The antibody Fv covered a patchwork of helices, short strands and loops on an SGNH hydrolase-type esterase domain-containing protein from Neognathae. This surface mixed positively charged side chains with amides, exposed backbone and a few hydrophobic groups.

Target sequence: MRMEMKIDAVSCPELATHPHALGLPQQRKKRKVIVVGDSFLRGTEGPICRPDPSHREVSCLPGARIKDIQKNLPTLVRPSDYYPLLVFQVGGDEVATSSPRAMKRDFRALGRLVKGSGAQVVFSSIPPLAGIEEGINRKSQQINSWLRGWCNRQNFGFLDHGMIYRTPGLLATGGASLTQSGRRILGQELAGLIERALN

Starting Fv: VH: EVQLQQSGAELVKPGASVKLSCTASGFNLAFEFIHWVKQRPEQGLEWIGRINVQYGETKYDPKFQGKATITADTSSNTAYLQLSSLTSEDTAVYYCARYRGADYWGQGTTLTVSS VL: DIVLTQSQKFMSTSVGDRVSVTCKASQNIEDKLAWYQQKPGQSPKALIYSATYRASGVPDRFTGSGSGTDFTLTISNVQSEDLAEYFCQQTYDGTGTFGGGTKLEIK

All structures and binding outcomes here were computed, not measured. HC and LC mark the antibody's heavy and light chains, and residues without a prefix belong to the target. Numbering runs sequentially along each chain.

## Design 1: HC R100I

HC R100, in CDR-H3, lay against N155 and F156 and hydrogen-bonded to the N155 backbone. Predicted binding improved with HC R100I, which became the current lead. The isoleucine only grazed K115 and N155, so new contacts did not explain the gain. Removing a positive charge near K115 may have helped.

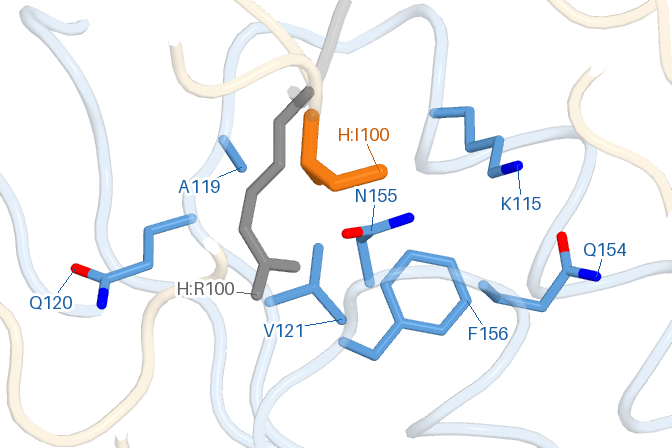
HC R100I (old side chain gray, new orange) near target residues K115, N155 and F156 (blue). Only one of the repeated predictions is pictured each time, with dashes for its possible hydrogen bonds; the text counts only contacts that most of the models share.

## Design 2: HC F31I, HC F33H

In CDR-H1, HC F31 rested on V122, G157, L193, R196 and A197, and HC F33 on N152, N155 and F156. Replacing both greatly diminished predicted binding, and the lead stood. The antibody docked differently: the isoleucine kept V122, G157 and L193, while the histidine moved to A197, L198 and N199. Losing both phenyl rings may have unsettled the loop.

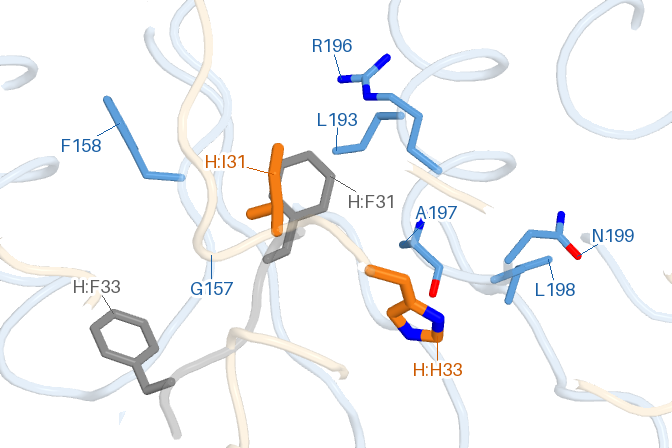
HC F31I and HC F33H with L193, A197, L198 and N199.

## Design 3: HC F33H, HC A102P, LC K32D

HC F33 sat against N152, N155 and F156, HC A102 in CDR-H3 had no steady contact, and LC K32 in CDR-L1 lay near the like-charged R112. Predicted binding went up, and all three mutations entered the lead. The histidine hydrogen-bonded to the N152 backbone, the proline met Y83 and G118, and the aspartate hydrogen-bonded to Q154. Relieved repulsion and added packing were both plausible causes, but no mutation was isolated.

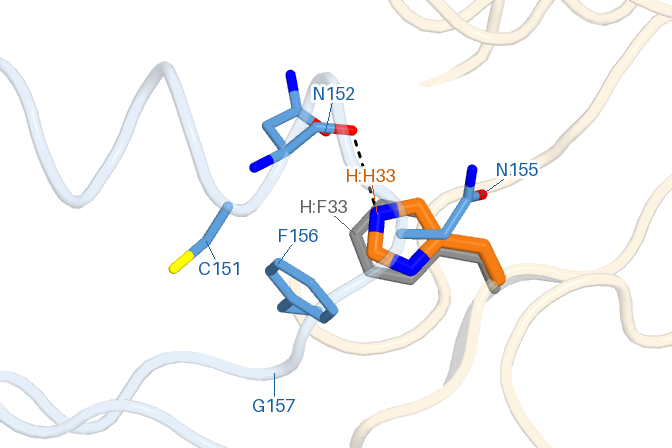
HC F33H beside N152, N155 and F156.

## Design 4: HC R98V

HC R98, at the base of CDR-H3, both pressed against Y83 and hydrogen-bonded to it. Modelled binding worsened with valine, so arginine stayed. Valine made no steady contact, probably because it was too short to reach Y83, and it had no side-chain hydrogen-bond donor.

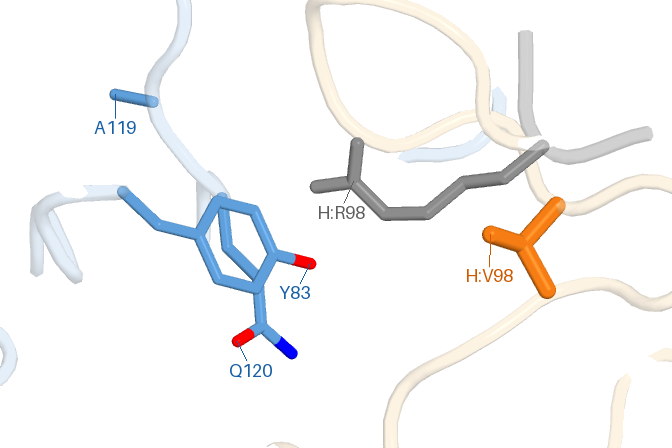
HC R98V with Y83, A119 and Q120.

## Design 5: LC E30Q, LC D93W

LC E30 in CDR-L1 brushed R108, and LC D93 in CDR-L3 brushed R153. The pair diminished predicted binding and was dropped. Glutamine made no steady contact, tryptophan still only skimmed R153, and HC Y55 lost a hydrogen bond to R148. Both mutations removed negative charge near arginines, which may have weakened longer-range attraction.

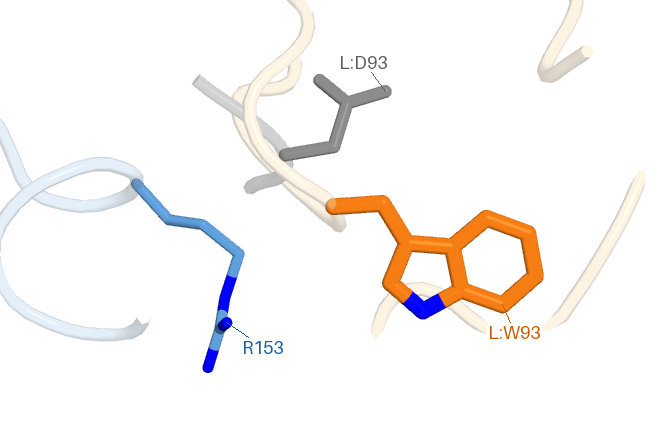
LC D93W near R153.

## Design 6: HC F27T, LC Y53W, LC G94D

HC F27 in CDR-H1 leaned on Y83, LC Y53 in CDR-L2 covered R112 and L113, and LC G94 in CDR-L3 grazed R153. Computed binding fell far below the current lead, which was kept. Threonine hydrogen-bonded to Y83, tryptophan retained only L113, and aspartate scarcely reached N152 and R153. HC E32 also lost its bond to Y83. Disturbed packing around Y83 or R112 could have been responsible.

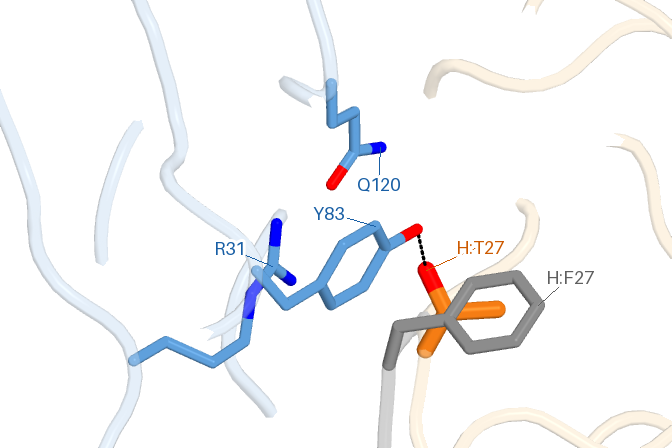
HC F27T with R31, Y83 and Q120.

## Design 7: HC F31Q, HC Y55L

HC F31 occupied the patch around V122, L193 and A197, while HC Y55 in CDR-H2 lay along R148 and hydrogen-bonded to it. Predicted binding worsened sharply, and neither mutation was kept. Glutamine touched just L193 and A197, and leucine hardly reached R148. A polar amide probably suited the greasy patch poorly, and leucine lacked tyrosine's ring and hydroxyl for engaging arginine.

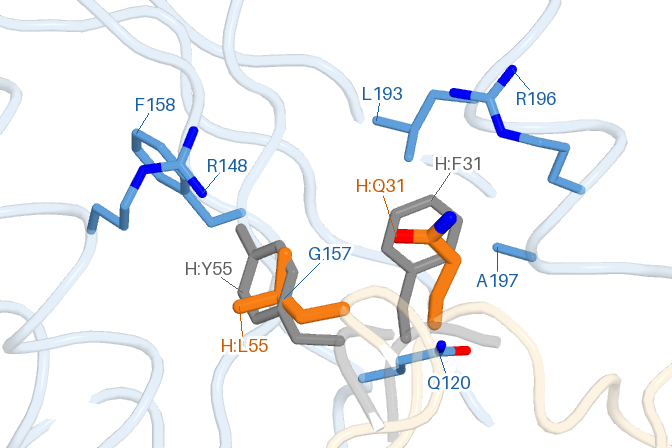
HC F31Q and HC Y55L with R148, L193 and A197.

## Design 8: HC R98K, LC D93W

HC R98 gave Y83 packing and a hydrogen bond, and LC D93 lightly touched R153. These mutations diminished modelled binding, leaving the lead unchanged. Lysine kept the bond but lost the packing, suggesting that arginine's flat guanidinium group mattered. However, the tryptophan, again only skimming R153, had now appeared in two weaker designs and could have shared the blame.

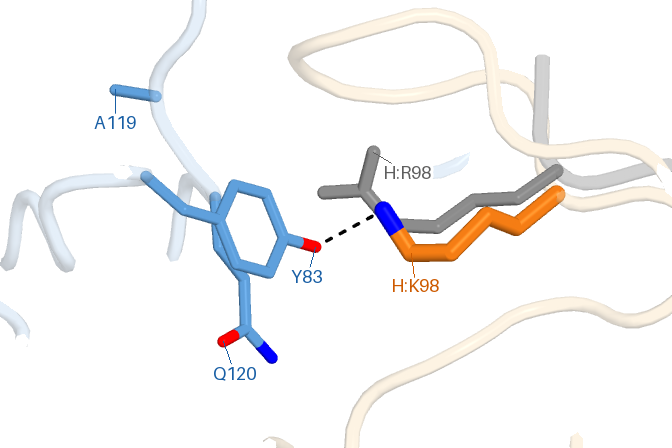
HC R98K with Y83, A119 and Q120.

## Design 9: HC F31I, HC Y99I

HC F31 still spanned the patch from V122 to A197, and HC Y99 in CDR-H3 made only glancing contact with N155. Predicted binding rose, and both mutations joined the lead. HC I31 kept only A197, but HC I99 settled against N155, HC H33 gained a hydrogen bond to N152, and LC S56 gained a backbone bond with G116. A closer fit there may have outweighed the lost packing. HC F31I and HC F33H, together unfavorable in design 2, now coexisted, so their surroundings apparently mattered.

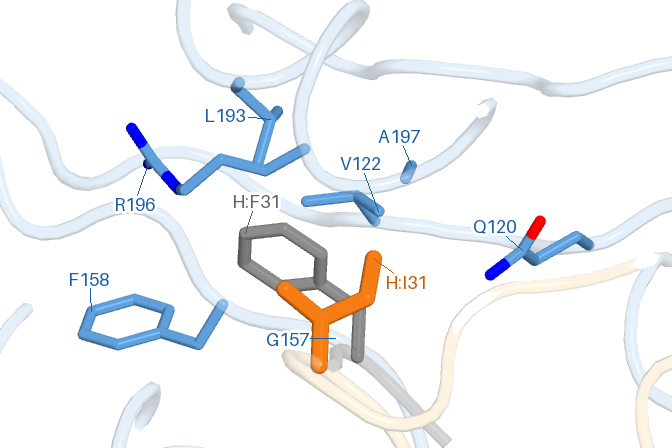
HC F31I with V122, L193, R196 and A197.

## Design 10: HC Q54S

HC Q54, in CDR-H2, hydrogen-bonded to the F158 backbone. Predicted binding held about level with serine, and the lead stayed. Serine made no steady contact, while HC N28 gained packing and a backbone bond with A197. The lost bond was perhaps minor, or offset by that gain.

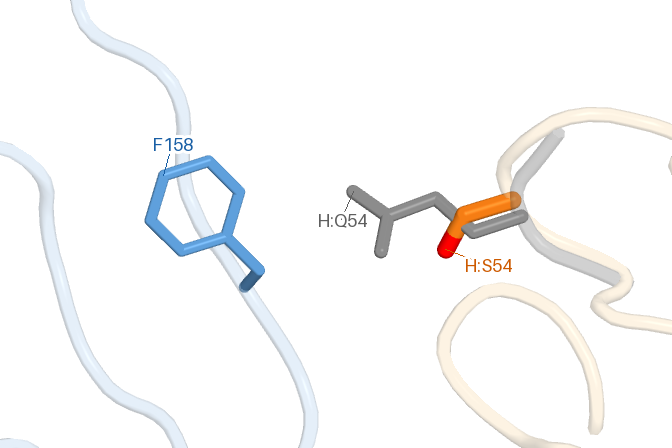
HC Q54S near F158.

## Design 11: HC N28D, LC D31E, LC Y49S

HC N28 in CDR-H1 touched N199 and bonded to its backbone, LC D31 in CDR-L1 formed a salt bridge with R112, and framework residue LC Y49 covered K115 and G116. The combination diminished computed binding and was set aside. Aspartate lost the N199 bond but made a backbone bond with A197, glutamate preserved the salt bridge, and serine traded packing on G116 for a hydrogen bond. Packing on N152 and N155 also slipped, so the cost may have been spread across the interface.

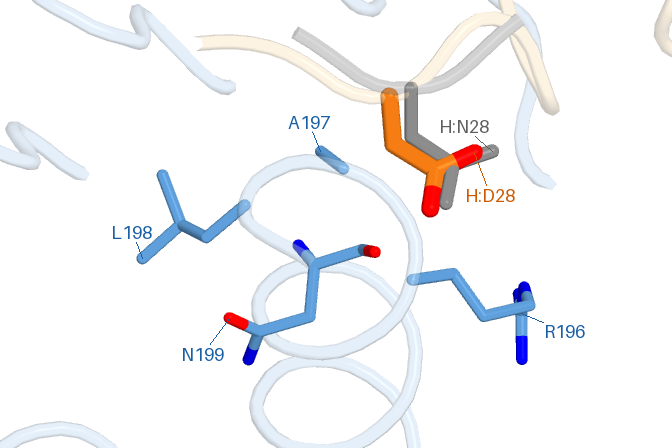
HC N28D with A197 and N199.

## Design 12: LC S56T

LC S56, in CDR-L2, shared a backbone-to-backbone hydrogen bond with G116. With threonine, predicted binding was essentially flat, so serine remained. Threonine kept that bond and added others to the backbones of G116, S117 and G118. These may merely have replaced bonds to water.

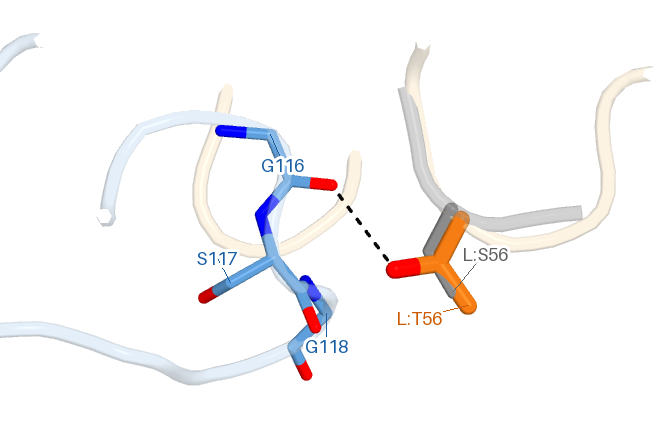
LC S56T beside G116, S117 and G118.

## Design 13: HC G101A, LC S56D

HC G101, in CDR-H3, lay just within reach of Y83, K115, A119 and Q120, and LC S56 bonded to G116. Modelled binding worsened, and the lead was retained. Alanine only brushed K115, G118 and A119, and aspartate lost the G116 bond. Either reduced loop flexibility or a charge beside backbone carbonyls could have hurt.

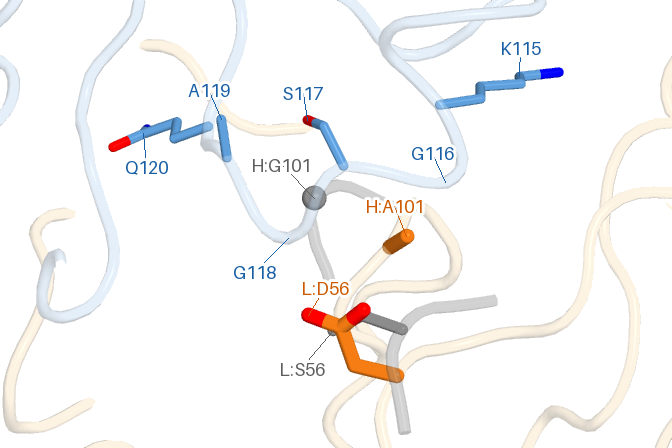
HC G101A and LC S56D with K115, G116, G118 and A119.

## Design 14: HC G101L

HC G101, lightly touching the same four residues, was next changed alone. Leucine diminished predicted binding and was not kept. It barely reached K115 and A119, while LC Y53 came away from R112 and L113 and LC S56 lost its G116 bond. Together with design 13, this suggested that a side chain here nudged the light chain out of place.

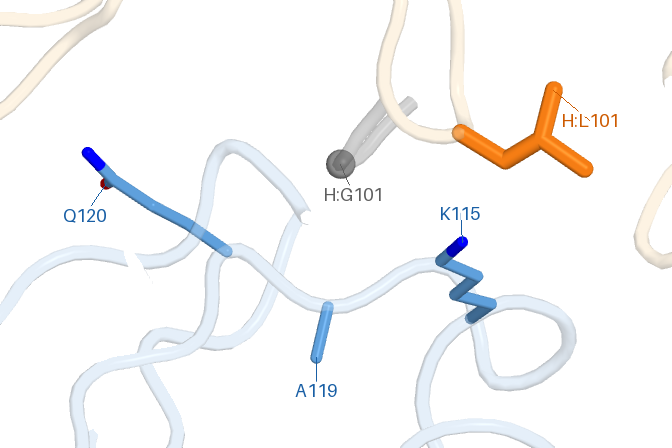
HC G101L with K115, A119 and Q120.

## Design 15: LC R54N

LC R54, in CDR-L2, only skirted G116. Computed binding was about level with the current lead, which stayed. Asparagine made the same faint contact, so this position probably lay too far out to matter much.

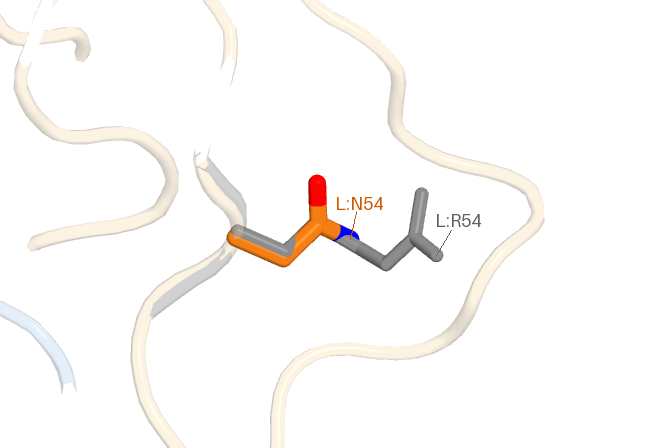
LC R54N, with no target residue close enough to be drawn.

## Design 16: HC I31H, HC E32Y, LC Y92N

In CDR-H1, HC I31 rested on A197 and HC E32 hydrogen-bonded to Q120, while LC Y92 in CDR-L3 grazed R153. Predicted binding worsened greatly, and the mutations were discarded. No reliable docking emerged, so contacts could not explain the loss. Two adjacent rings may have distorted CDR-H1, but that was only a guess.

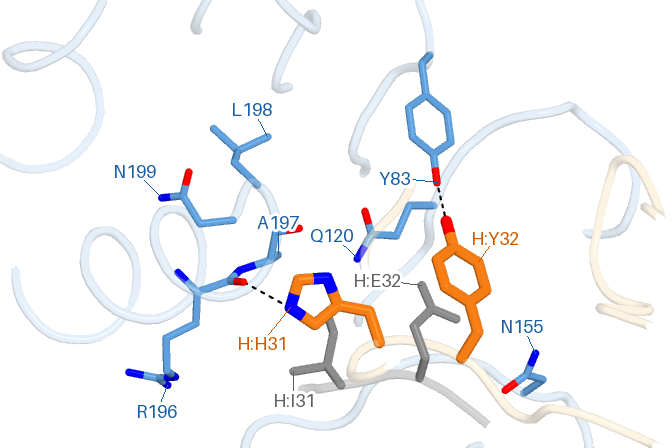
HC I31H and HC E32Y with Y83, Q120 and A197.

## What the predictions favored

Design 9 was the best overall, with a confidently modelled interface and far better predicted binding than the start. It carried HC F31I, F33H, Y99I, R100I and A102P, plus LC K32D.

Final Fv: VH: EVQLQQSGAELVKPGASVKLSCTASGFNLAIEHIHWVKQRPEQGLEWIGRINVQYGETKYDPKFQGKATITADTSSNTAYLQLSSLTSEDTAVYYCARIIGPDYWGQGTTLTVSS VL: DIVLTQSQKFMSTSVGDRVSVTCKASQNIEDDLAWYQQKPGQSPKALIYSATYRASGVPDRFTGSGSGTDFTLTISNVQSEDLAEYFCQQTYDGTGTFGGGTKLEIK

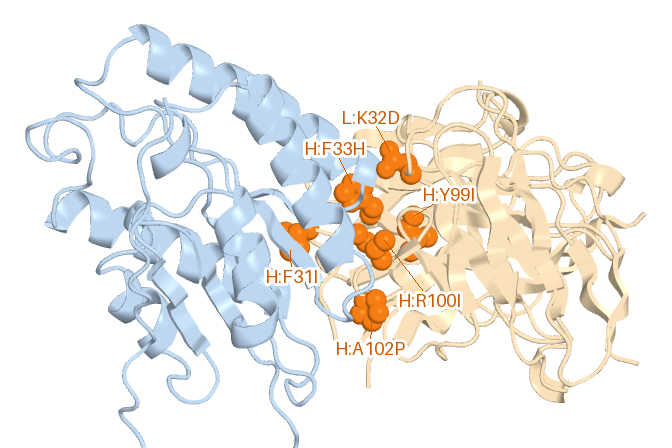
The final complex, with the target pale blue, the antibody pale orange and the side chains changed from the start as orange spheres.

The predictions favored hydrogen-bonding partners around N152 and N155, supplied by HC H33, H35, R50, N52 and E57, with isoleucines at HC 99 and 100 packed alongside. Y83 was best served by arginine at HC 98, with proline at HC 102 nearby. The best design also kept a hydrophobic side chain at HC 31, glutamate at HC 32 for Q120, and tyrosines at HC 55, LC 49 and LC 53 against R148, K115 and R112. Acids at LC 31 and 32 engaged R112 and Q154. Many of these preferences came from combined mutations and were therefore tentative.

The predictions argued against positive charge at HC 100, a side chain at HC 101 and valine at HC 98. Less directly, they disfavored polar residues at HC 31 and removing light-chain acids near the target's arginines. Changes at HC 54 and LC 54, and extra hydrogen bonds from LC 56, offered no clear predicted gain.